A proline in a loop of GreA, a transcription elongation factor from Chloroflexota, presents its ring to a 64-residue minibinder. Every structure and outcome here comes from computation, not from measuring affinity.

Target sequence: MVEERMILTQVGYDKLNNELQNLQTELREVIEELGDTHDDEGVGDSAQYSLATERERLQERVDYLKHVLVTAEVVDHAPTDTVSVGNRITVEEKDGEVFSFDLISQAEIINGRRGVSNESPVGRALIGHKVGDKVKAETPDGMVKYIVLTIEEIPEE

Starting binder: SEESPFAILQKLVEAGDDKAANDFLRELAKEYLPEMSSKEVSHFIAMSGPYGLLNRIEKAERAQ

Backbone model:
């Protein structure tokens, strides 16, 4: 799959870049701590094994974020005439329940931001729709229907 | 040396094997998120995607 690009708003890109810097700092600290605890040949204690596992986790996340940030398509501002990444969406479900969520990139979800992924079943189904549209999403647990009530900019923090 | 859950999931998703990806995640959720029902897991995947659920699982694992 040669052309998997994340679409990010500038705000989303900046947040992921800050997270990358934080993870790189954590990674350096874990590597340094591993060096400090590496006194015995061949056999580490449980703290050393825990640090080695944390190093691998951090390195994996660093590598992922580097790739995303290098390949991302960055948009200046999320439009609100159609559902797109960077919107806060309010919907009504078939039973009349109304709720809101932030539609964000998969990379932001992976790094802990709350929201609906643009690559999830619900996110994919909503992208491109307008206020008033009836939307069907095929999910692992069956068909879900929504009515798009509002499309707003996500507030800046 | 063993593949991480993230690497395993990435391979399944890139292969387009949604059933295998979802089954993998359901097994992990049984261990680390026992309070979530099967329906709640499916809903979480529907909204946040398989990587969103993995992130939730890994957060729970680190809290232990």
């Amino acid at each position: 799959m040669v052309e998997e690009r994340m679409i990010l708003t500038q705000v989303g890109y900046d947040k992921l870049n800050n997270e990358l810097q934080n993870l790189q700092t954590e990674l350096r600290e874990v590597i340094e701590e591993l060096g400090d605890t590496h006194d015995d040949e061949g056999v580490g204690d449980s703290a050393q094994y825990s640090l080695a596992t944390e190093r691998e986790r951090l390195q994996e996340r660093v590598d992922y974020l580097k790739h995303v940030l290098v390949t991302a398509e960055v948009v200046d501002h999320a439009p609100t005439d159609t559902v797109s990444v960077g919107n806060r969406i309010t919907v009504e479900e078939k039973d009349g329940e109304v709720f809101s969520f932030d539609l964000i990139s998969q990379a932001e979800i992976i790094n802990g931001r709350r929201g609906v992924s643009n690559e999830s079943p619900v996110g994919r189904a909503l992208i491109g729709h307008k206020v008033g549209d009836k939307v069907k999403a095929e999910t692992p647990d069956g068909m879900v229907k929504y009515i798009v009530l509002t499309i707003e900019e996500i507030p800046e923090e | 040396s063993e593949e991480s859950p993230f690497a395993i999931l990435q391979k399944l998703v890139e292969a387009g094997d949604d059933k295998a990806a979802n089954d993998f995640l359901r097994e992990l959720a049984k261990e680390y998120l026992p309070e979530m029902s099967s329906k709640e897991v499916s809903h979480f995947i529907a909204m946040s995607g398989p990587y969103g659920l993995l992130n939730r699982i890994e957060k729970a694992e680190r809290a232990q």

Each step alters the running best, initially the starting binder, and is compared with it. Mutated residues belong to the binder; the partners they touch belong to the target.

## Step 1

What follows from asparagine in place of Arg26, which grazes Pro140, and glutamate in place of Tyr51, which rests against Gln106 and Ile110?

Prediction: Computed binding goes down. No reliable pose emerges, so neither mutation can be singled out.

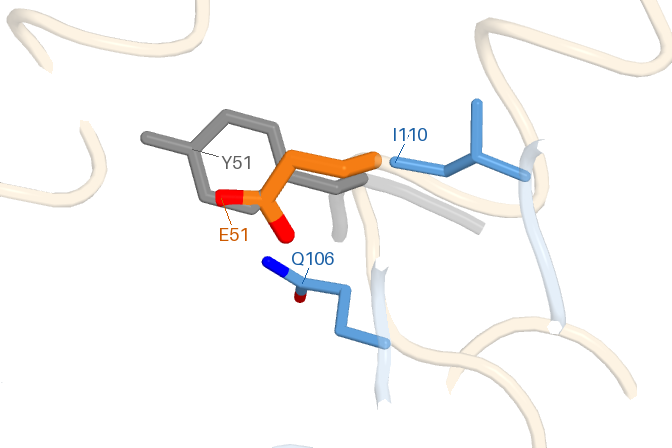
Glutamate in place of Tyr51 near Gln106 and Ile110, with the old side chain gray, the new orange and target residues blue. In every panel, a dashed line is a polar contact in that particular model; the description keeps to bonds found in a majority of the models.

## Step 2

Arg62 lies against the similarly charged Arg57. How does glutamine in place of Arg62 fare?

Prediction: The variant is expected to be a weaker binder. Its placement is uncertain, but removing a positive charge may cost more than the repulsion it relieves.

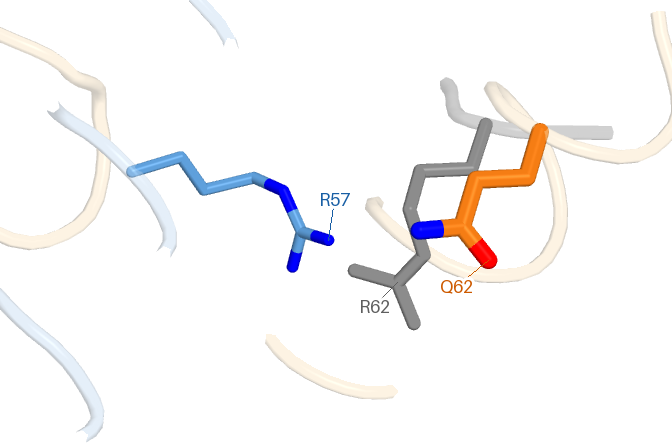
Glutamine in place of Arg62, beside Arg57.

## Step 3

Ser48 hydrogen-bonds to the backbone of Gly115. What about histidine in place of Ser48?

Prediction: Computed binding goes down, with no dependable pose. A ring may fit poorly so near the target's backbone.

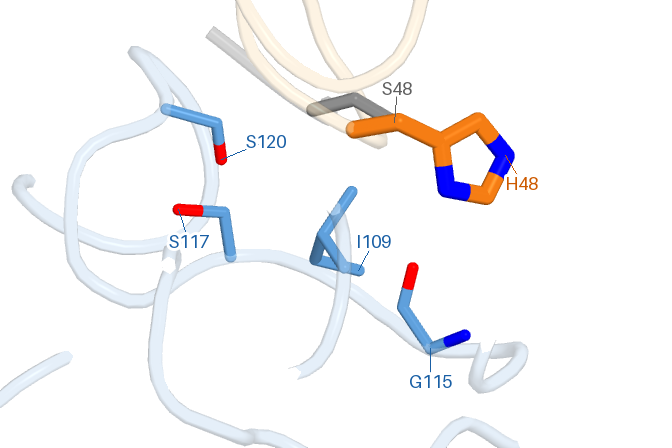
Histidine in place of Ser48, near Ile109, Gly115 and Ser117.

## Step 4

Phe6 touches Glu60, Arg61, Tyr64 and Ile110, Ile45 touches Pro140, and Ser48 bonds to Gly115. What happens with glutamine in place of Phe6, methionine in place of Ile45 and phenylalanine in place of Ser48?

Prediction: Computed binding goes down sharply. With three mutations and no trustworthy pose, the cause is unresolved.

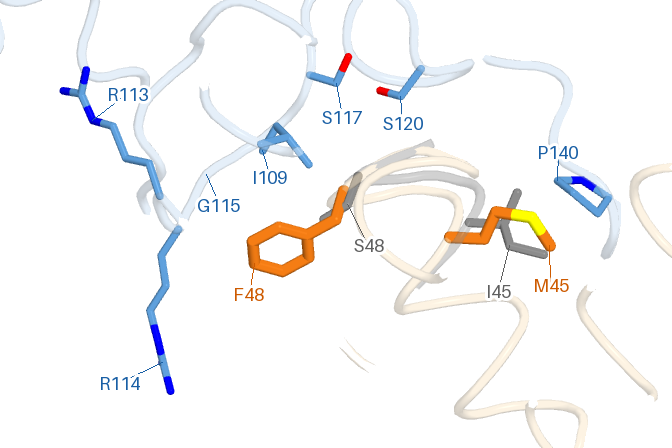
Phenylalanine in place of Ser48 and methionine in place of Ile45, overlaid on the earlier pose near Ile109, Gly115 and Pro140.

## Step 5

How does leucine in place of Phe6 do alone, at that same patch around Tyr64?

Prediction: A weaker binder is expected. Leucine keeps the hydrophobic character, but the pose is too uncertain to show what is lost.

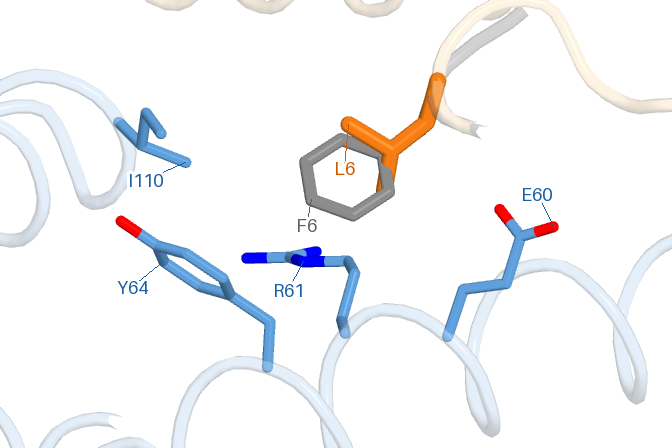
Leucine in place of Phe6, near Glu60, Arg61, Tyr64 and Ile110.

## Step 6

Glu58 forms a salt bridge with Arg61. What does aspartate in place of Glu58 do?

Prediction: Computed binding goes down. The shorter acid may struggle to reach the arginine, though no reliable pose confirms this.

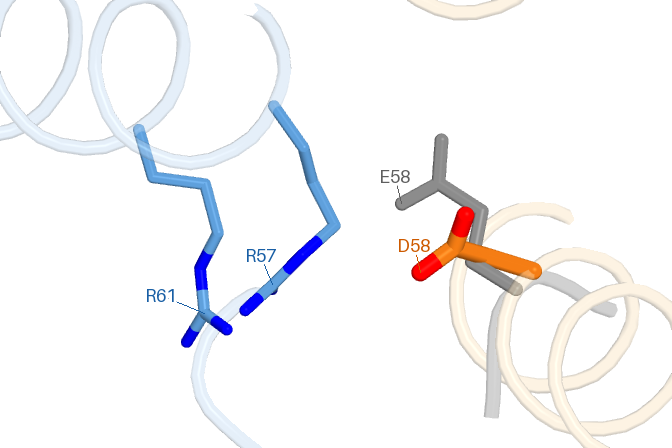
Aspartate in place of Glu58, near Arg57 and Arg61.

## Step 7

Phe6 still lies by Tyr64, and Arg62 by Arg57. What comes of lysine in place of Phe6 with glutamate in place of Arg62?

Prediction: This is expected to be a much weaker binder, with no convincing pose. Both charge changes come together, so their effects are inseparable.

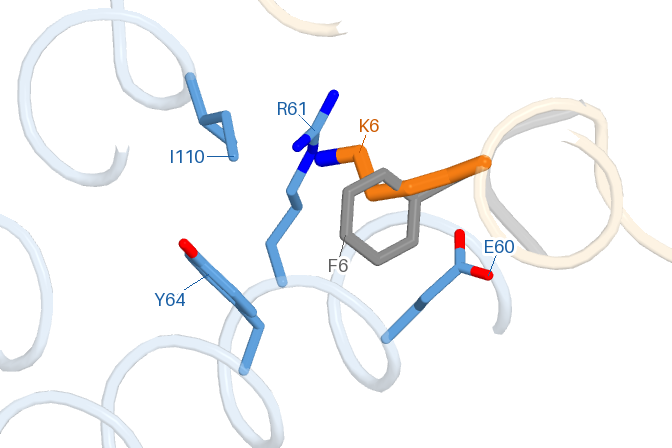
Lysine in place of Phe6, overlaid on the earlier pose near Glu60, Arg61, Tyr64 and Ile110.

## Step 8

Ala46 touches Thr139, and its backbone hydrogen-bonds to Ser120 and Val122. How does leucine in place of Ala46 fare?

Prediction: Computed binding goes down, and the pose becomes unreliable. This close approach probably leaves little room beyond a methyl group.

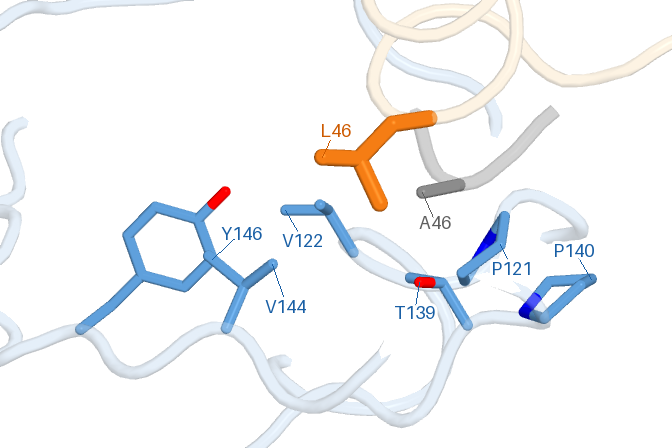
Leucine in place of Ala46, near Pro121, Val122 and Thr139.

## Step 9

Ser42 sits against Asp141. What happens with tryptophan in place of Ser42?

Prediction: Computed binding goes up, making this the running best. Tryptophan touches Pro140 as well as Asp141, and its broad aromatic face plausibly suits the proline ring.

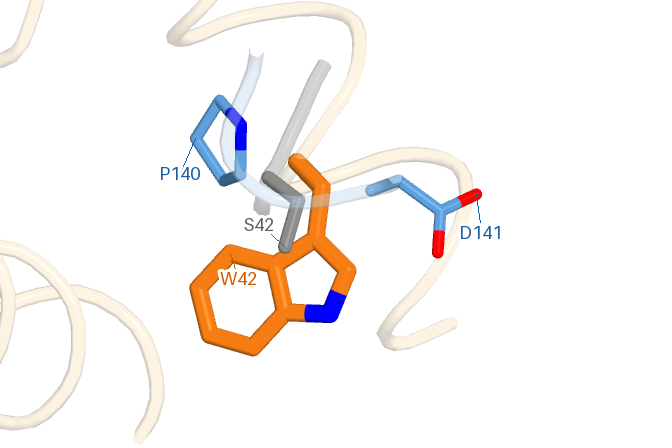
Tryptophan in place of Ser42, beside Pro140 and Asp141.

## Step 10

Ile45 touches Pro140, while Ala46 meets Ser120, Val122 and Thr139. What about methionine in place of Ile45 with serine in place of Ala46?

Prediction: The pair is expected to give a weaker binder. Both positions keep their contacts, but the binder's Trp42 loses Asp141, hinting at disturbed packing around the loop.

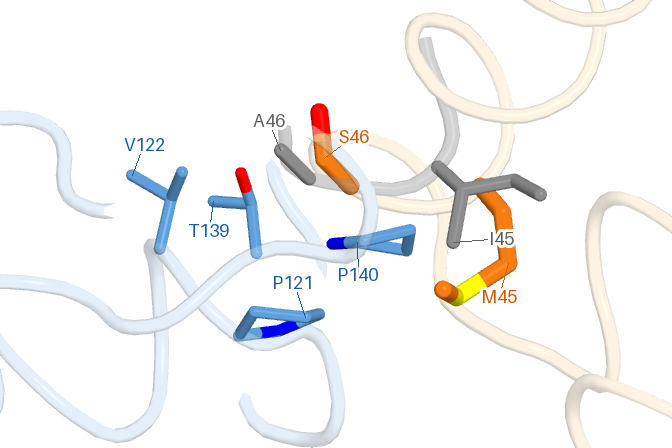
Serine in place of Ala46 and methionine in place of Ile45, near Val122, Thr139 and Pro140.

## Step 11

Glu2 hydrogen-bonds to Tyr49, and Asn55 brushes Ile109, Ile110 and Gly112. What follows from proline in place of Glu2 and threonine in place of Asn55?

Prediction: Computed binding goes up, and both mutations are kept. Pro2 only skims Tyr49, while Thr55 hydrogen-bonds to the Ile110 backbone. The binder's Ser1 gains a hydrogen bond to Glu56, and its Phe6 leaves Ile110. The new bonds may help, but neither mutation is tested alone.

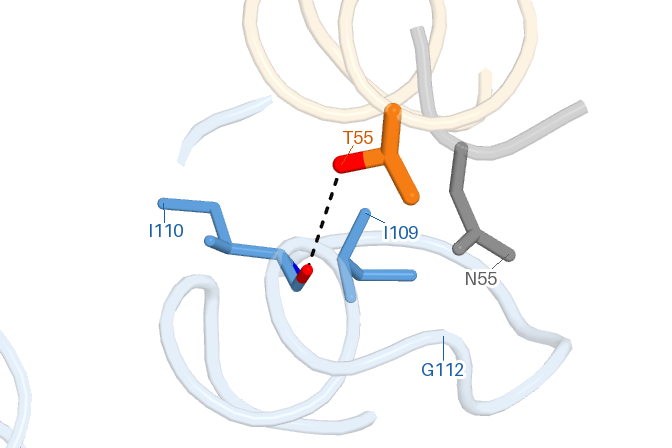
Threonine in place of Asn55, near Ile109, Ile110 and Gly112.

## Step 12

Asn22 grazes Pro140, Trp42 covers Pro140 and Asp141, and Thr55 bonds to Ile110. What happens with aspartate in place of Asn22, serine in place of Trp42 and asparagine in place of Thr55?

Prediction: A far weaker binder is expected. Asp22 still grazes Pro140 and Asn55 keeps the Ile110 bond. Ser42 hydrogen-bonds to Asp141 but misses the proline, and the binder's Arg62 loses a salt bridge with Glu54. Given step 9, losing tryptophan probably contributes.

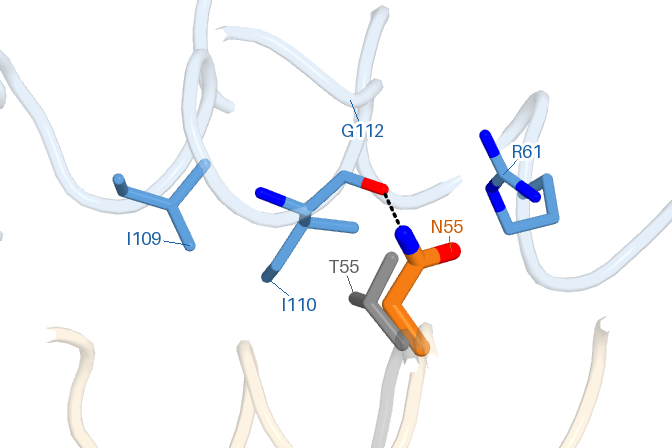
Asparagine in place of Thr55, near Arg61, Ile109 and Ile110.

## Step 13

Phe44 has no lasting contact, Ser48 bonds to Gly115, and Arg62 pairs with Glu54 near Arg57. How do glutamate in place of Phe44, isoleucine in place of Ser48 and lysine in place of Arg62 fare?

Prediction: Computed binding goes up, and all three enter the running best. Glu44 remains unengaged, Ile48 meets Ile109 and bonds through its backbone to Gln106, and Lys62 pairs with Glu26 and Glu54. Hydrophobic contact and better charge pairing could each help.

Elsewhere on the binder, Asn22 settles against Pro140 and Thr55 against Ile110, while Ser1, Phe6 and Tyr51 loosen from Glu56, Tyr64 and Gln106 respectively.

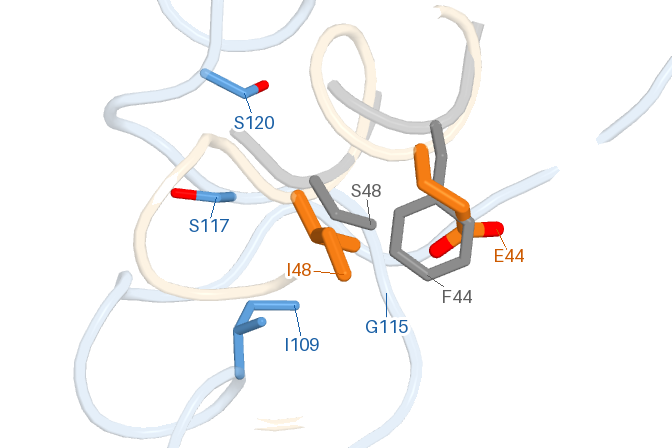
Isoleucine in place of Ser48 and glutamate in place of Phe44, with Ile109, Gly115 and Ser117.

## Step 14

Phe6 now rests only on Glu60, and Arg56 has no regular partner. What about asparagine in place of Phe6 with leucine in place of Arg56?

Prediction: This is expected to be a stronger binder and becomes the running best. Asn6 hardly reaches Glu60 and Leu56 makes no steady contact, so the contacts leave the gain unexplained. Phe6 may have become dispensable as its partners dwindled.

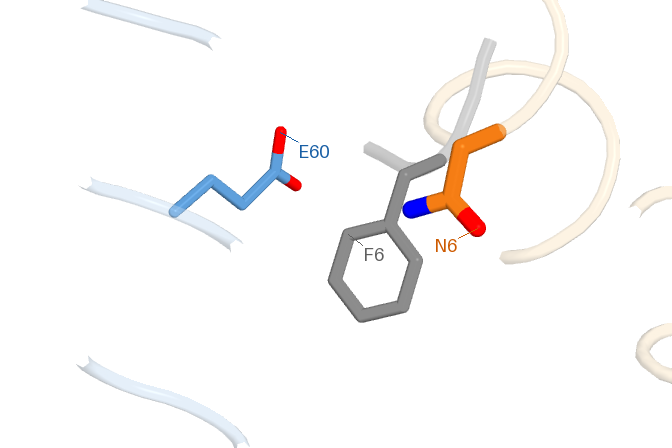
Asparagine in place of Phe6, near Glu60.

## Step 15

Ala46 meets Ser120, Val122 and Thr139, Tyr51 skims Gln106 and Ile110, and Thr55 touches Ile110. What comes of lysine in place of Ala46, arginine in place of Tyr51 and valine in place of Thr55?

Prediction: Computed binding goes down steeply. Lys46 keeps the backbone bonds and presses against Val122, Arg51 pairs with Glu119, and Val55 still touches Ile110. However, the binder's Lys39 loses a salt bridge with Asp141. Crowding at position 46 is one possible cause.

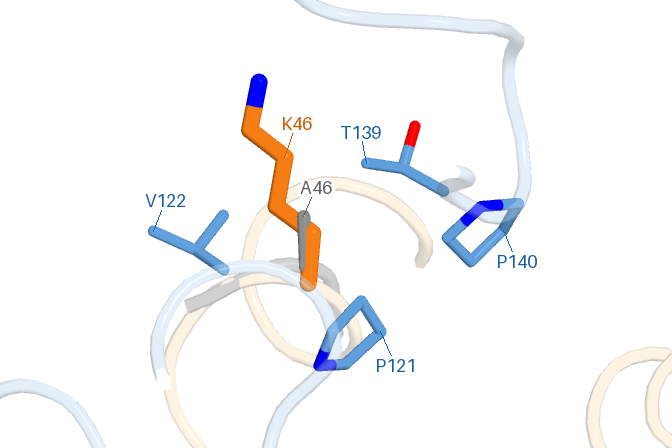
Lysine in place of Ala46, near Pro121, Val122 and Thr139.

## Step 16

Trp42 covers Pro140 and Asp141; Met47 touches Val116 and Val122, with backbone bonds to Ser117 and Ser120. How do serine in place of Trp42 and phenylalanine in place of Met47 do?

Prediction: A weaker binder is expected. Phe47 keeps those contacts and adds Phe99. Ser42 bonds to Asp141 but leaves Pro140, and the binder's Lys39 again loses its salt bridge. Tryptophan's removal could mask any benefit from phenylalanine.

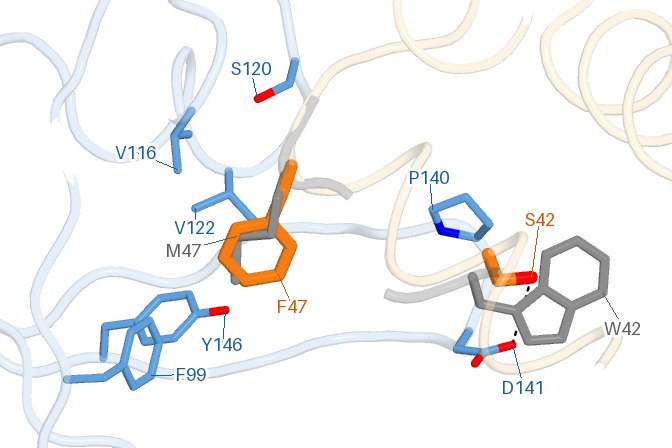
Phenylalanine in place of Met47 and serine in place of Trp42, near Phe99, Val116, Val122, Pro140 and Asp141.

## Step 17

Tyr51 skims Gln106 and Ile110, Gly52 brushes Gln106 and Ile109, and Thr55 touches Ile110. What follows from methionine in place of Tyr51, glutamine in place of Gly52 and tryptophan in place of Thr55?

Prediction: Computed binding goes down markedly. Met51 has no stable partner, Gln52 hydrogen-bonds to Gln106, and Trp55 touches Arg61 and bonds to the Ile110 backbone. The binder's Ile48 loses its Gln106 bond, suggesting that added bulk disturbs the fit despite the new contacts.

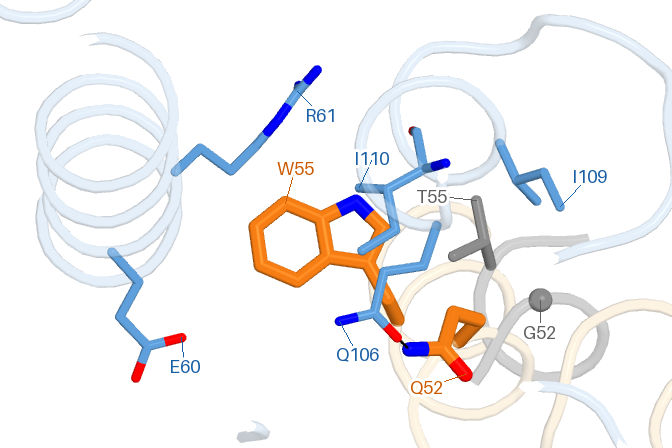
Glutamine in place of Gly52 and tryptophan in place of Thr55, near Arg61, Gln106 and Ile110.

## What the target favors

The overall best comes from step 14, retaining the mutations of steps 9, 11 and 13. It is expected to be a far stronger binder than the start, and its interface is modelled with confidence.

Final binder: SPESPNAILQKLVEAGDDKAANDFLRELAKEYLPEMSSKEVWHEIAMIGPYGLLTLIEKAEKAQ

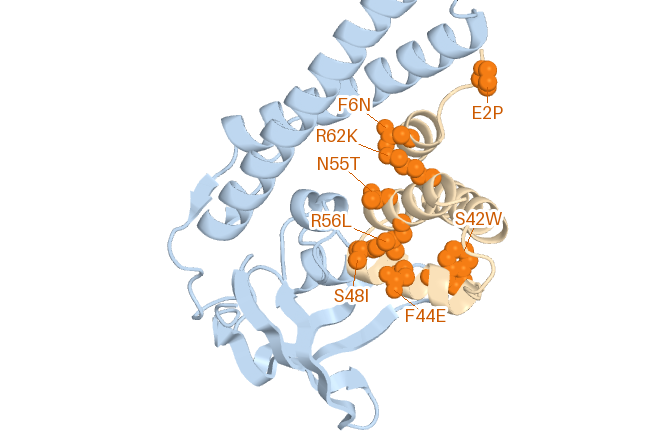
The final complex, target pale blue and binder pale orange, with side chains that differ from the start as orange spheres.

The predictions favor a binder whose third helix carries most of the interface. Tryptophan at 42, against the target's Pro140, is the only gain isolated by a single mutation. The binder's Asn22 and Ile45 share that proline, while its Lys39 pairs with Asp141.

Binder positions 46 and 47 make backbone hydrogen bonds to the target's Ser117, Ser120 and Val122. Small alanine appears to suit 46, and hydrophobic methionine at 47 meets Val116 and Val122. Isoleucine at 48 and threonine at 55 cover the target's Ile109 and Ile110, and a positive charge seems useful at 62, though these residues all arrive alongside other mutations.

The predictions discourage enlarging Ala46, returning to serine at 42, placing histidine or phenylalanine at 48, shortening Glu58, and adding bulk at 52 and 55 together. Extra contacts alone do not reliably raise computed binding.